Q: How can a nanobody grip a largely helical surface where greasy side chains sit among charged ones? The target is DprA-like DNA processing chain A.

Target sequence: MTRVLVTGGRHYEDEQRVILELAKFVARYGETLIVIHGDCPTGADRFANTFCETFKVPMLKWPAKWDQFGKSAGYRRNAHMLKYGQPTHGLVFPGGEGTAHMRKLMEDDGDIDVCVIP

Starting nanobody: QVQLQESGGGLVMTGGSLRLSCAVSGRTSSIKILAWFRQAPGKEREFVSGMIPKYDVAYSADSVKDRFTISRDKTKNTVYLQMNSLKPEDTAVYYCAASTDNAIFLSQKAKYIDYWGQGTQVTVSS

A model of the two together, with the target as the first chain:
């Protein structure tokens, strides 16, 4: 079973690139693919969410609890995605500190195949 | 309602290249995914390459991903398959296909394809 965690900046604008990379994963892994993302309303998460809804790909969403945890909510959500999402692959689009944090968590795990998109 | 007509098949030497064309006509607005499949003797039709015309996004099966490229001429309603570095294993009848369903995974299965072309033979000799 393949579980690809998508991460990237909330200001990332290249939707066509997100569609391309995710379509490649669907073509390769087929019906065993599940997409994991942080459910940010903008950027890479939004594009991943729209892709999965449009093209009928299973997904797991992990919204940050900004009202409850404030500035730390993104980091907490990232840790939960790793621990409970159990990703096998990472797809990292350009982003800021939250994206860098998620990338580092996946790379430090040692068992996740991380692809960084320039 | 949708009609697909392939052309460009033929005999080619190992290592050679060939470009297949597929003319798409009829009620093309219903098409969500365009694809190429192939069928070798004694085998089932298998997915080769696909594209999402709305986003101009293309993808290929692992077995051909570095050698075959699907593309589309938006002005001529024509879909292409550029085949490079051909091998005897690529010998098959190649089919143009169209799906009206957005489910990318299902569109890679011949069972769920809505429209087929007649097929064009590609033979790769040693």
């Amino acid at each position: 079973m393949t579980r690809v965690l998508v991460t990237g900046g909330r200001h990332y604008e290249d939707e066509q690139r997100v569609i391309l990379e995710l379509a490649k994963f669907v073509a390769r892994y087929g019906e065993t693919l599940i997409v994991i993302h942080g459910d940010c309303p903008t950027g890479a998460d939004r594009f991943a969410n729209t892709f999965c809804e449009t093209f009928k790909v299973p997904m797991l969403k992990w919204p940050a609890k900004w009202d409850q945890f404030g500035k730390s909510a993104g980091y907490r959500r990232n840790a939960h995605m790793l621990k409970y999402g159990q990703p096998t692959h990472g797809l990292v689009f350009p982003g800021g500190e939250g994206t860098a944090h998620m990338r580092k968590l996946m790379e430090d795990d040692g068992d996740i195949d991380v692809c960084v998109i320039p | 309602q949708v009609q697909l007509q392939e052309s460009g098949g033929g005999l080619v030497m190992t290592g050679g290249s060939l470009r297949l064309s597929c003319a798409v006509s009829g009620r093309t607005s219903s098409i969500k995914i365009l694809a190429w499949f192939r069928q070798a003797p004694g085998k089932e039709r298998e997915f080769v390459s696909g594209m999402i015309p709305k986003y101009d996004v293309a993808y290929s099966a692992d077995s051909v991903k570095d050698r075959f490229t699907i593309s589309r001429d938006k002005t001529k309603n024509t879909v292409y398959l550029q085949m490079n570095s051909l091998k005897p294993e690529d010998t098959a009848v190649y089919y143009c296909a169209a799906s009206t369903d957005n489910a990318i995974f299902l569109s890679q299965k011949a069972k769920y394809i809505d429209y087929w072309g007649q097929g064009t033979q590609v033979t790769v000799s040693s």

A: It has to cover nonpolar surface without stranding polar groups away from water. The structures and outcomes here are all computed, with no binding measured. Numbering is sequential along each chain and follows no antibody scheme.

Q: In the binder's CDR2, Y55 rests against target I19 and F55 and makes a backbone hydrogen bond to Q16. In CDR3, Q108 grazes target V26 and A27. Is a step combining Y55→L and Q108→F likely to strengthen binding?

A: No, it probably weakens it greatly. No reliable bound pose emerges, and neither edit can be blamed alone.

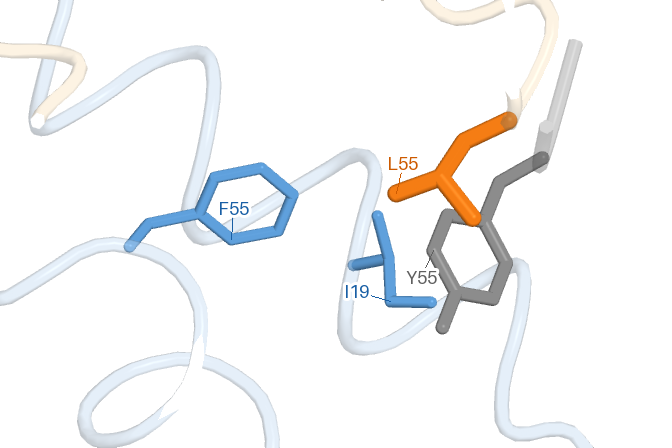
Y55→L beside target I19 and F55, with the old side chain gray, the new one orange and target residues blue. Each close-up shows one of several predicted models, with close polar atoms joined by dashes; the description keeps to bonds found in a majority of the models.

Q: Binder N102, in CDR3, brushes target T54 and F55. What do you predict for complex formation with N102→D plus Y55→M?

A: It is predicted to be strongly disfavoured, with no dependable pose. Losing the ring or adding a charge could each be responsible.

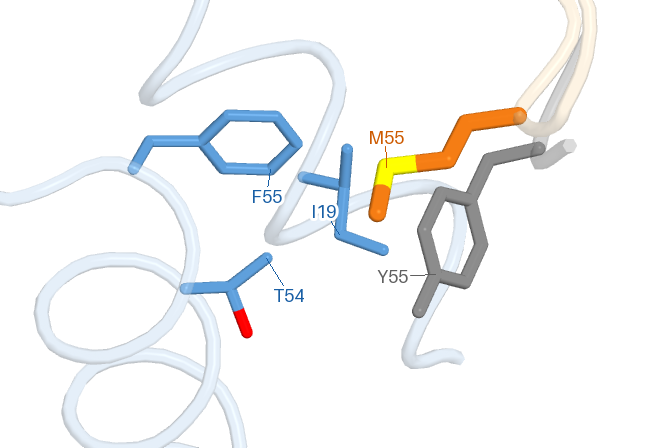
Y55→M with target I19, T54 and F55.

Q: Would Y55→I alone, replacing the ring against target I19 and F55, be expected to raise or lower binding?

A: Lower it sharply, most likely. The binder's placement becomes uncertain, suggesting that a branched hydrophobic group cannot stand in for tyrosine's flat ring.

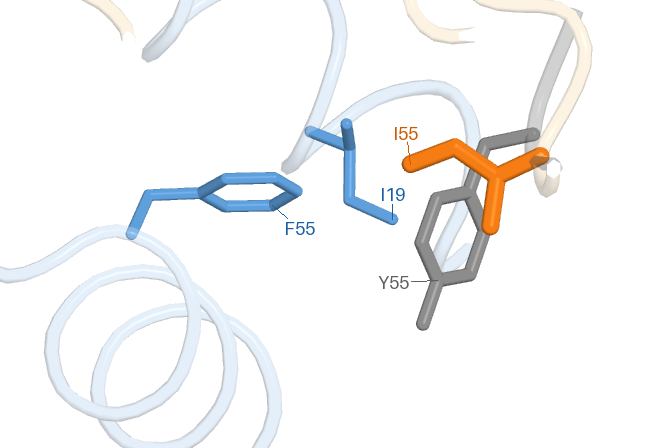
Y55→I beside target I19 and F55.

Q: Binder D56, in CDR2, skims target Q16, while I104, in CDR3, lies against target V26 and F55. Is the variant with D56→P and I104→M expected to be a poorer binder?

A: Yes, it is predicted to be far poorer, without a convincing pose. Proline may distort CDR2, or flexible methionine may fit less snugly.

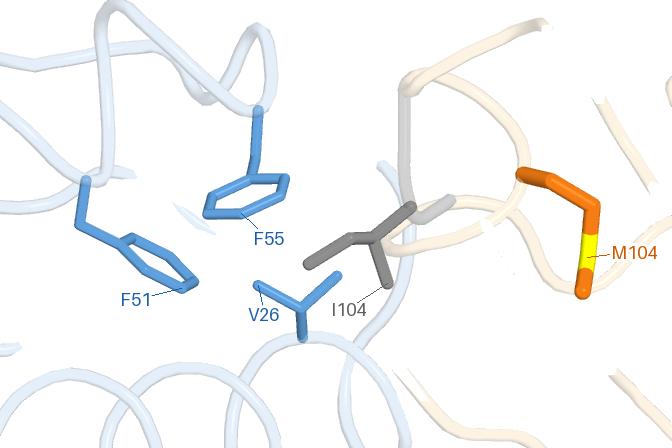
I104→M laid onto the earlier design's pose, with target V26, F51 and F55.

Q: Binder V57, in CDR2, touches target I19 and L20. Does V57→K leave modelled binding better or worse?

A: Much worse, by prediction, and no trustworthy pose appears. A charge probably suits this greasy stretch of helix poorly. The starting design remains the current lead.

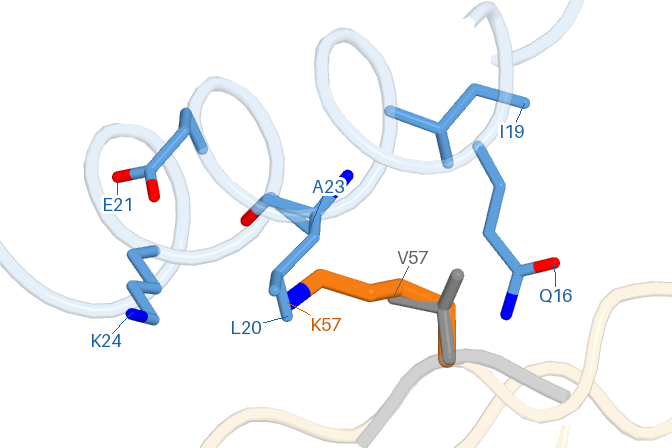
V57→K laid onto the earlier design's pose, near target I19, L20 and K24.

Q: In CDR3, D101 forms a salt bridge with target K56, and K109 forms one with target E31. My colleague predicts that D101→S with K109→R binds more poorly. Is that true?

A: No, it is predicted to bind more strongly, and it becomes the current lead. R109 keeps the bridge to E31, S101 has no steady contact, and binder A103 loses touch with target K56. Arginine may pair better with glutamate, or the aspartate may cost more to strip of water than its bridge repays. This step cannot separate the two.

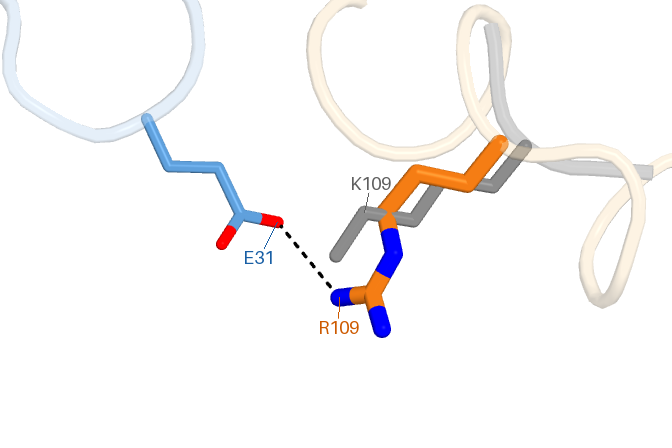
K109→R beside target E31.

Q: On this new background, is Y55→L alone, at the contact with target Q16, I19 and F55, likely to strengthen binding?

A: No, it probably weakens it severely, again leaving no reliable pose. Leucine is damaging even without Q108→F, so hydrophobicity alone seems insufficient here.

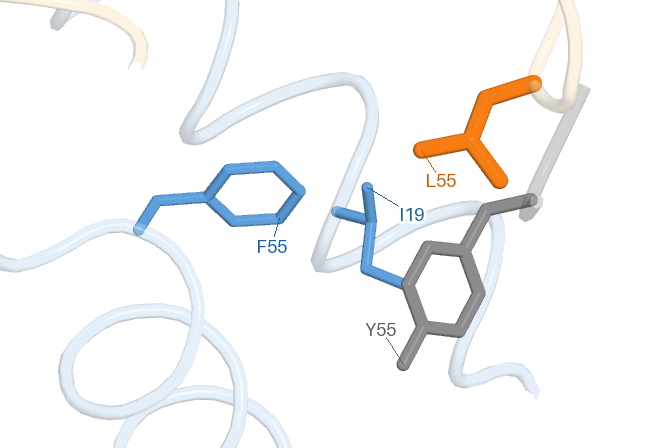
Y55→L beside target I19 and F55.

Q: Binder Q108 now leans on target V26 and hydrogen-bonds to its backbone. How would Q108→L affect complex formation?

A: It is predicted to be strongly favoured, and the edit joins the current lead. L108 gives up the hydrogen bond but stays against V26. A nonpolar side chain plausibly covers that valine without the cost of taking an amide out of water.

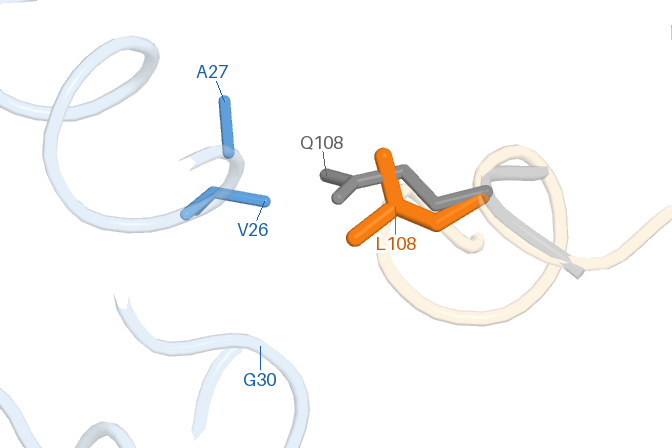
Q108→L with target V26, A27 and G30.

Q: Binder Y59, in CDR2, covers target A23 and A27, and binder N102 now sits against target T54 and F55. Would Y59→W with N102→I be expected to raise or lower binding?

A: Lower it greatly, most likely. W59 only grazes target L20, and I102 meets target K56 instead. Binder D62 loses its packing against target R28, as does binder F105 against target L33 and P58. Such scattered losses suggest a shifted binder, though either edit could cause that.

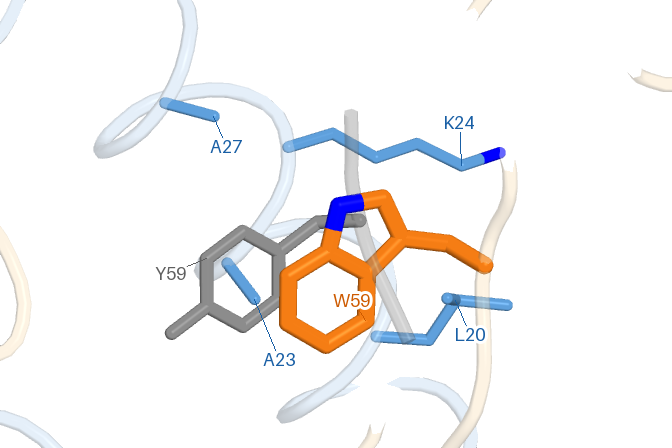
Y59→W with target L20, A23, K24 and A27.

Q: Binder I104 contacts target V26 and F55, now sharing a backbone-to-backbone hydrogen bond with the latter. Is the I104→V variant expected to be a poorer binder than the current lead?

A: Yes, far poorer in the prediction. V104 keeps both partners and the hydrogen bond, and binder L108 even gains target A27, so the contacts do not explain the drop. Removing one carbon may leave a small cavity.

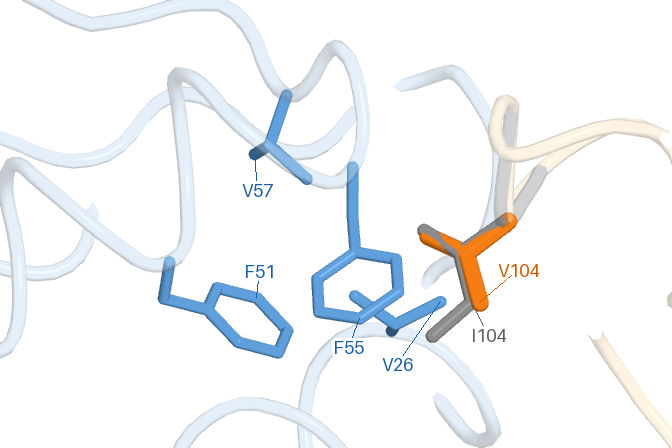
I104→V among target V26, F51, F55 and V57.

Q: Tell me whether N102→W, at the contact with target T54 and F55, leaves predicted binding better or worse.

A: Much worse is the expectation, with no credible pose. Tryptophan is probably too bulky for this spot.

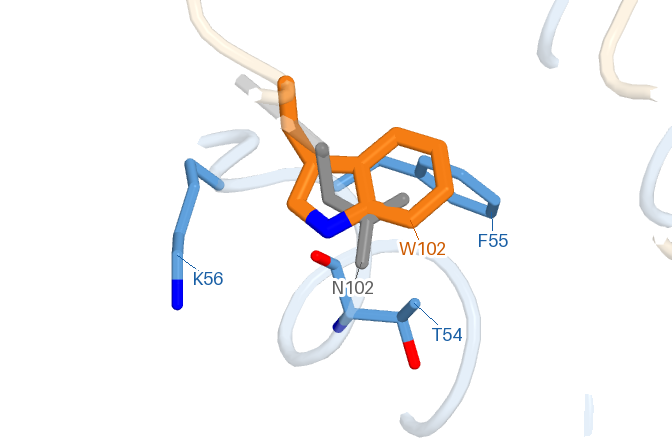
N102→W laid onto the earlier design's pose, with target T54, F55 and K56.

Q: My colleague expects V57→I, where the binder meets target I19 and L20, to weaken binding. Do you agree?

A: Yes, the prediction sides with your colleague. I57 keeps both contacts and also reaches target Q16, yet it fares worse. The contacts give no clear reason, though the extra carbon may crowd the helix.

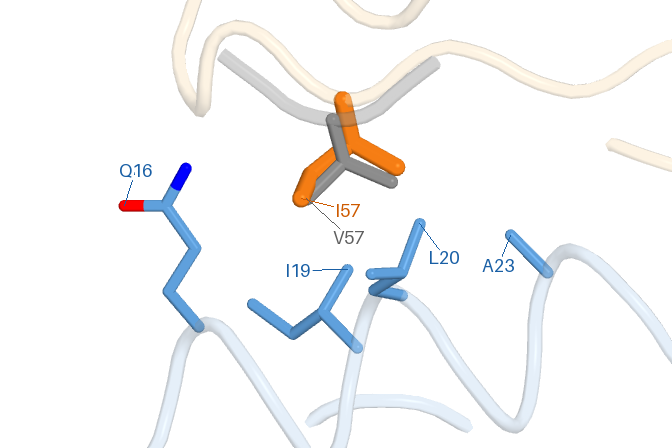
V57→I with target Q16, I19, L20 and A23.

Q: Is Y55→E, replacing the ring beside target I19 and F55, likely to strengthen binding?

A: No, it probably weakens it drastically, and the pose becomes unreliable. Glutamate puts a charge by nonpolar residues, but uncharged replacements also fare badly, so losing the tyrosine is the likelier common cause.

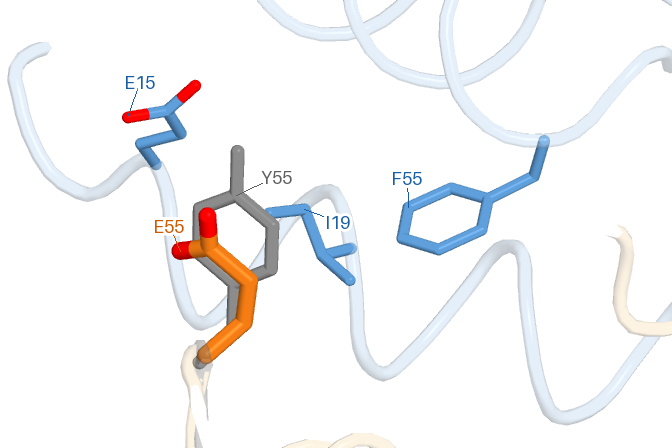
Y55→E laid onto the earlier design's pose, with target E15, I19 and F55.

Q: Binder I52, in CDR2, touches target F55, and binder L108 touches target V26. Predict the effect of I52→F with L108→F on complex formation.

A: It is predicted to be heavily disfavoured. F52 adds target A23 and F51, and F108 adds target A27. Elsewhere, binder Y55, V57 and N102 gain target E15, Q16 and K56 respectively, while binder Y59, D62 and N102 lose packing against target A27, R28 and T54. One or both rings may wedge the binder out of position.

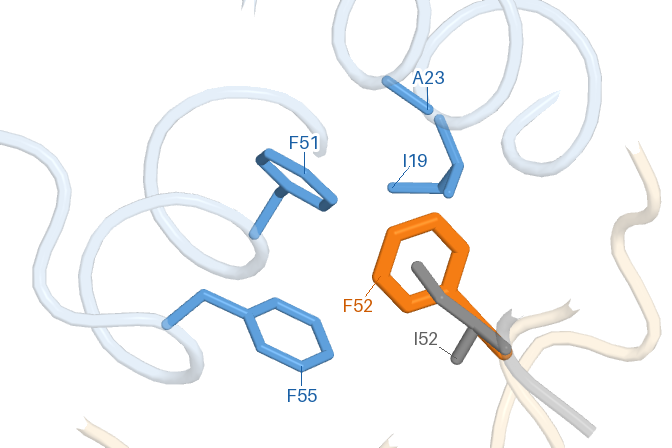
I52→F among target I19, A23, F51 and F55.

Q: Binder F105, in CDR3, spreads over target V26, G30, E31, L33, V57 and P58. Would F105→P be expected to raise or lower binding?

A: Lower it steeply, most likely. P105 merely brushes target F55 and K56. Binder N102 loses target T54, although L108 gains target A27. Proline probably leaves the patch uncovered and may bend the loop.

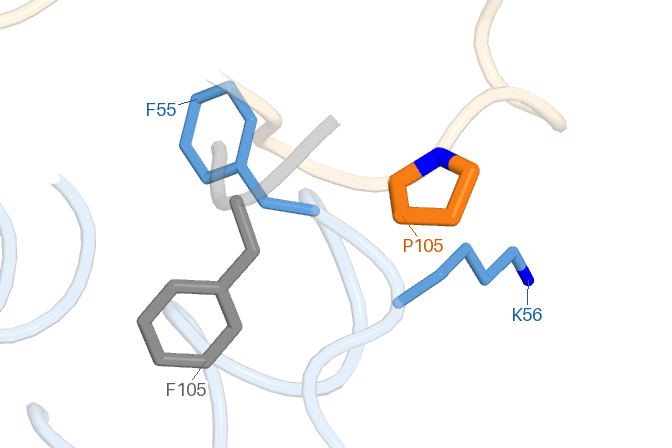
F105→P with the old binder laid onto the new pose, near target F55 and K56.

Q: With F105→I at that same patch, is the variant expected to be a poorer binder than the current lead?

A: No, it is predicted to be a better one, and the edit is kept. I105 holds target V26, G30, E31 and V57 while giving up L33 and P58, and binder L108 gains target A27. A compact hydrophobic group may let the loop settle closer.

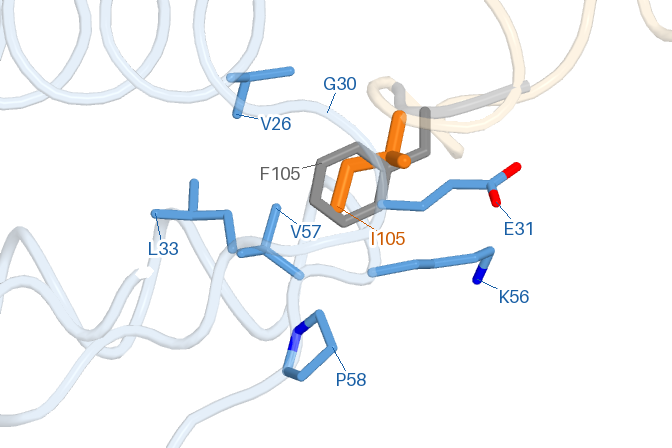
F105→I among target V26, G30, E31, L33, V57 and P58.

Q: Binder I52 touches target F55, and binder L108 now covers target V26 and A27. Does a step combining I52→T and L108→Y leave predicted binding better or worse?

A: Far worse, as modelled, with no dependable pose. Threonine may offer too little nonpolar surface, or tyrosine too much bulk.

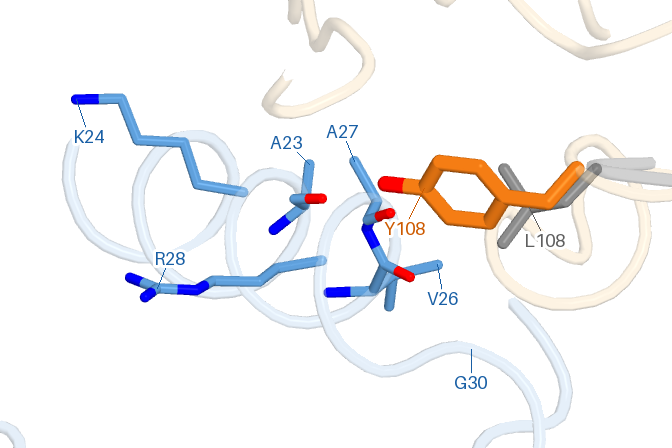
L108→Y laid onto the earlier design's pose, near target V26, A27, R28 and G30.

Q: Which design comes out best overall?

A: The one carrying D101→S, F105→I, Q108→L and K109→R. It is predicted to bind far better than the start, with a confidently modelled interface.

Final sequence: QVQLQESGGGLVMTGGSLRLSCAVSGRTSSIKILAWFRQAPGKEREFVSGMIPKYDVAYSADSVKDRFTISRDKTKNTVYLQMNSLKPEDTAVYYCAASTSNAIILSLRAKYIDYWGQGTQVTVSS

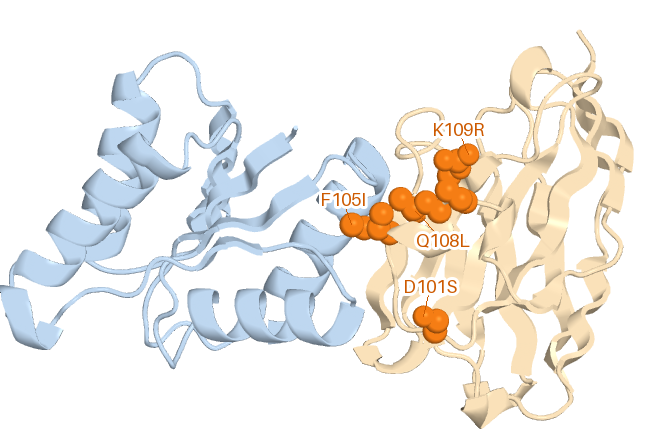
The whole final complex, with the target pale blue, the binder pale orange and side chains that differ from the start as orange spheres.

Q: So what does this target want from a binder?

A: The predictions favour closely fitted, mostly nonpolar side chains. In CDR2, that means I52 against target F55, the Y55 ring against target I19 and F55, a small V57 against target I19 and L20, and Y59 over target A23 and A27. Framework D62 adds a salt bridge to target R28.

In CDR3, they favour a modestly sized N102 beside target T54 and F55, and aliphatic I104, I105 and L108 around target V26, with I104 also hydrogen-bonding to the backbone of target F55. S101 and R109 are supported only as a pair, and neither is among the final design's main contacts.

They argue against aliphatic or acidic replacements for binder Y55, lysine or extra bulk at 57, tryptophan at 102, a shorter side chain at 104 and proline at 105. Larger rings at 52, 59 and 108 look risky too, though that evidence comes only from paired edits.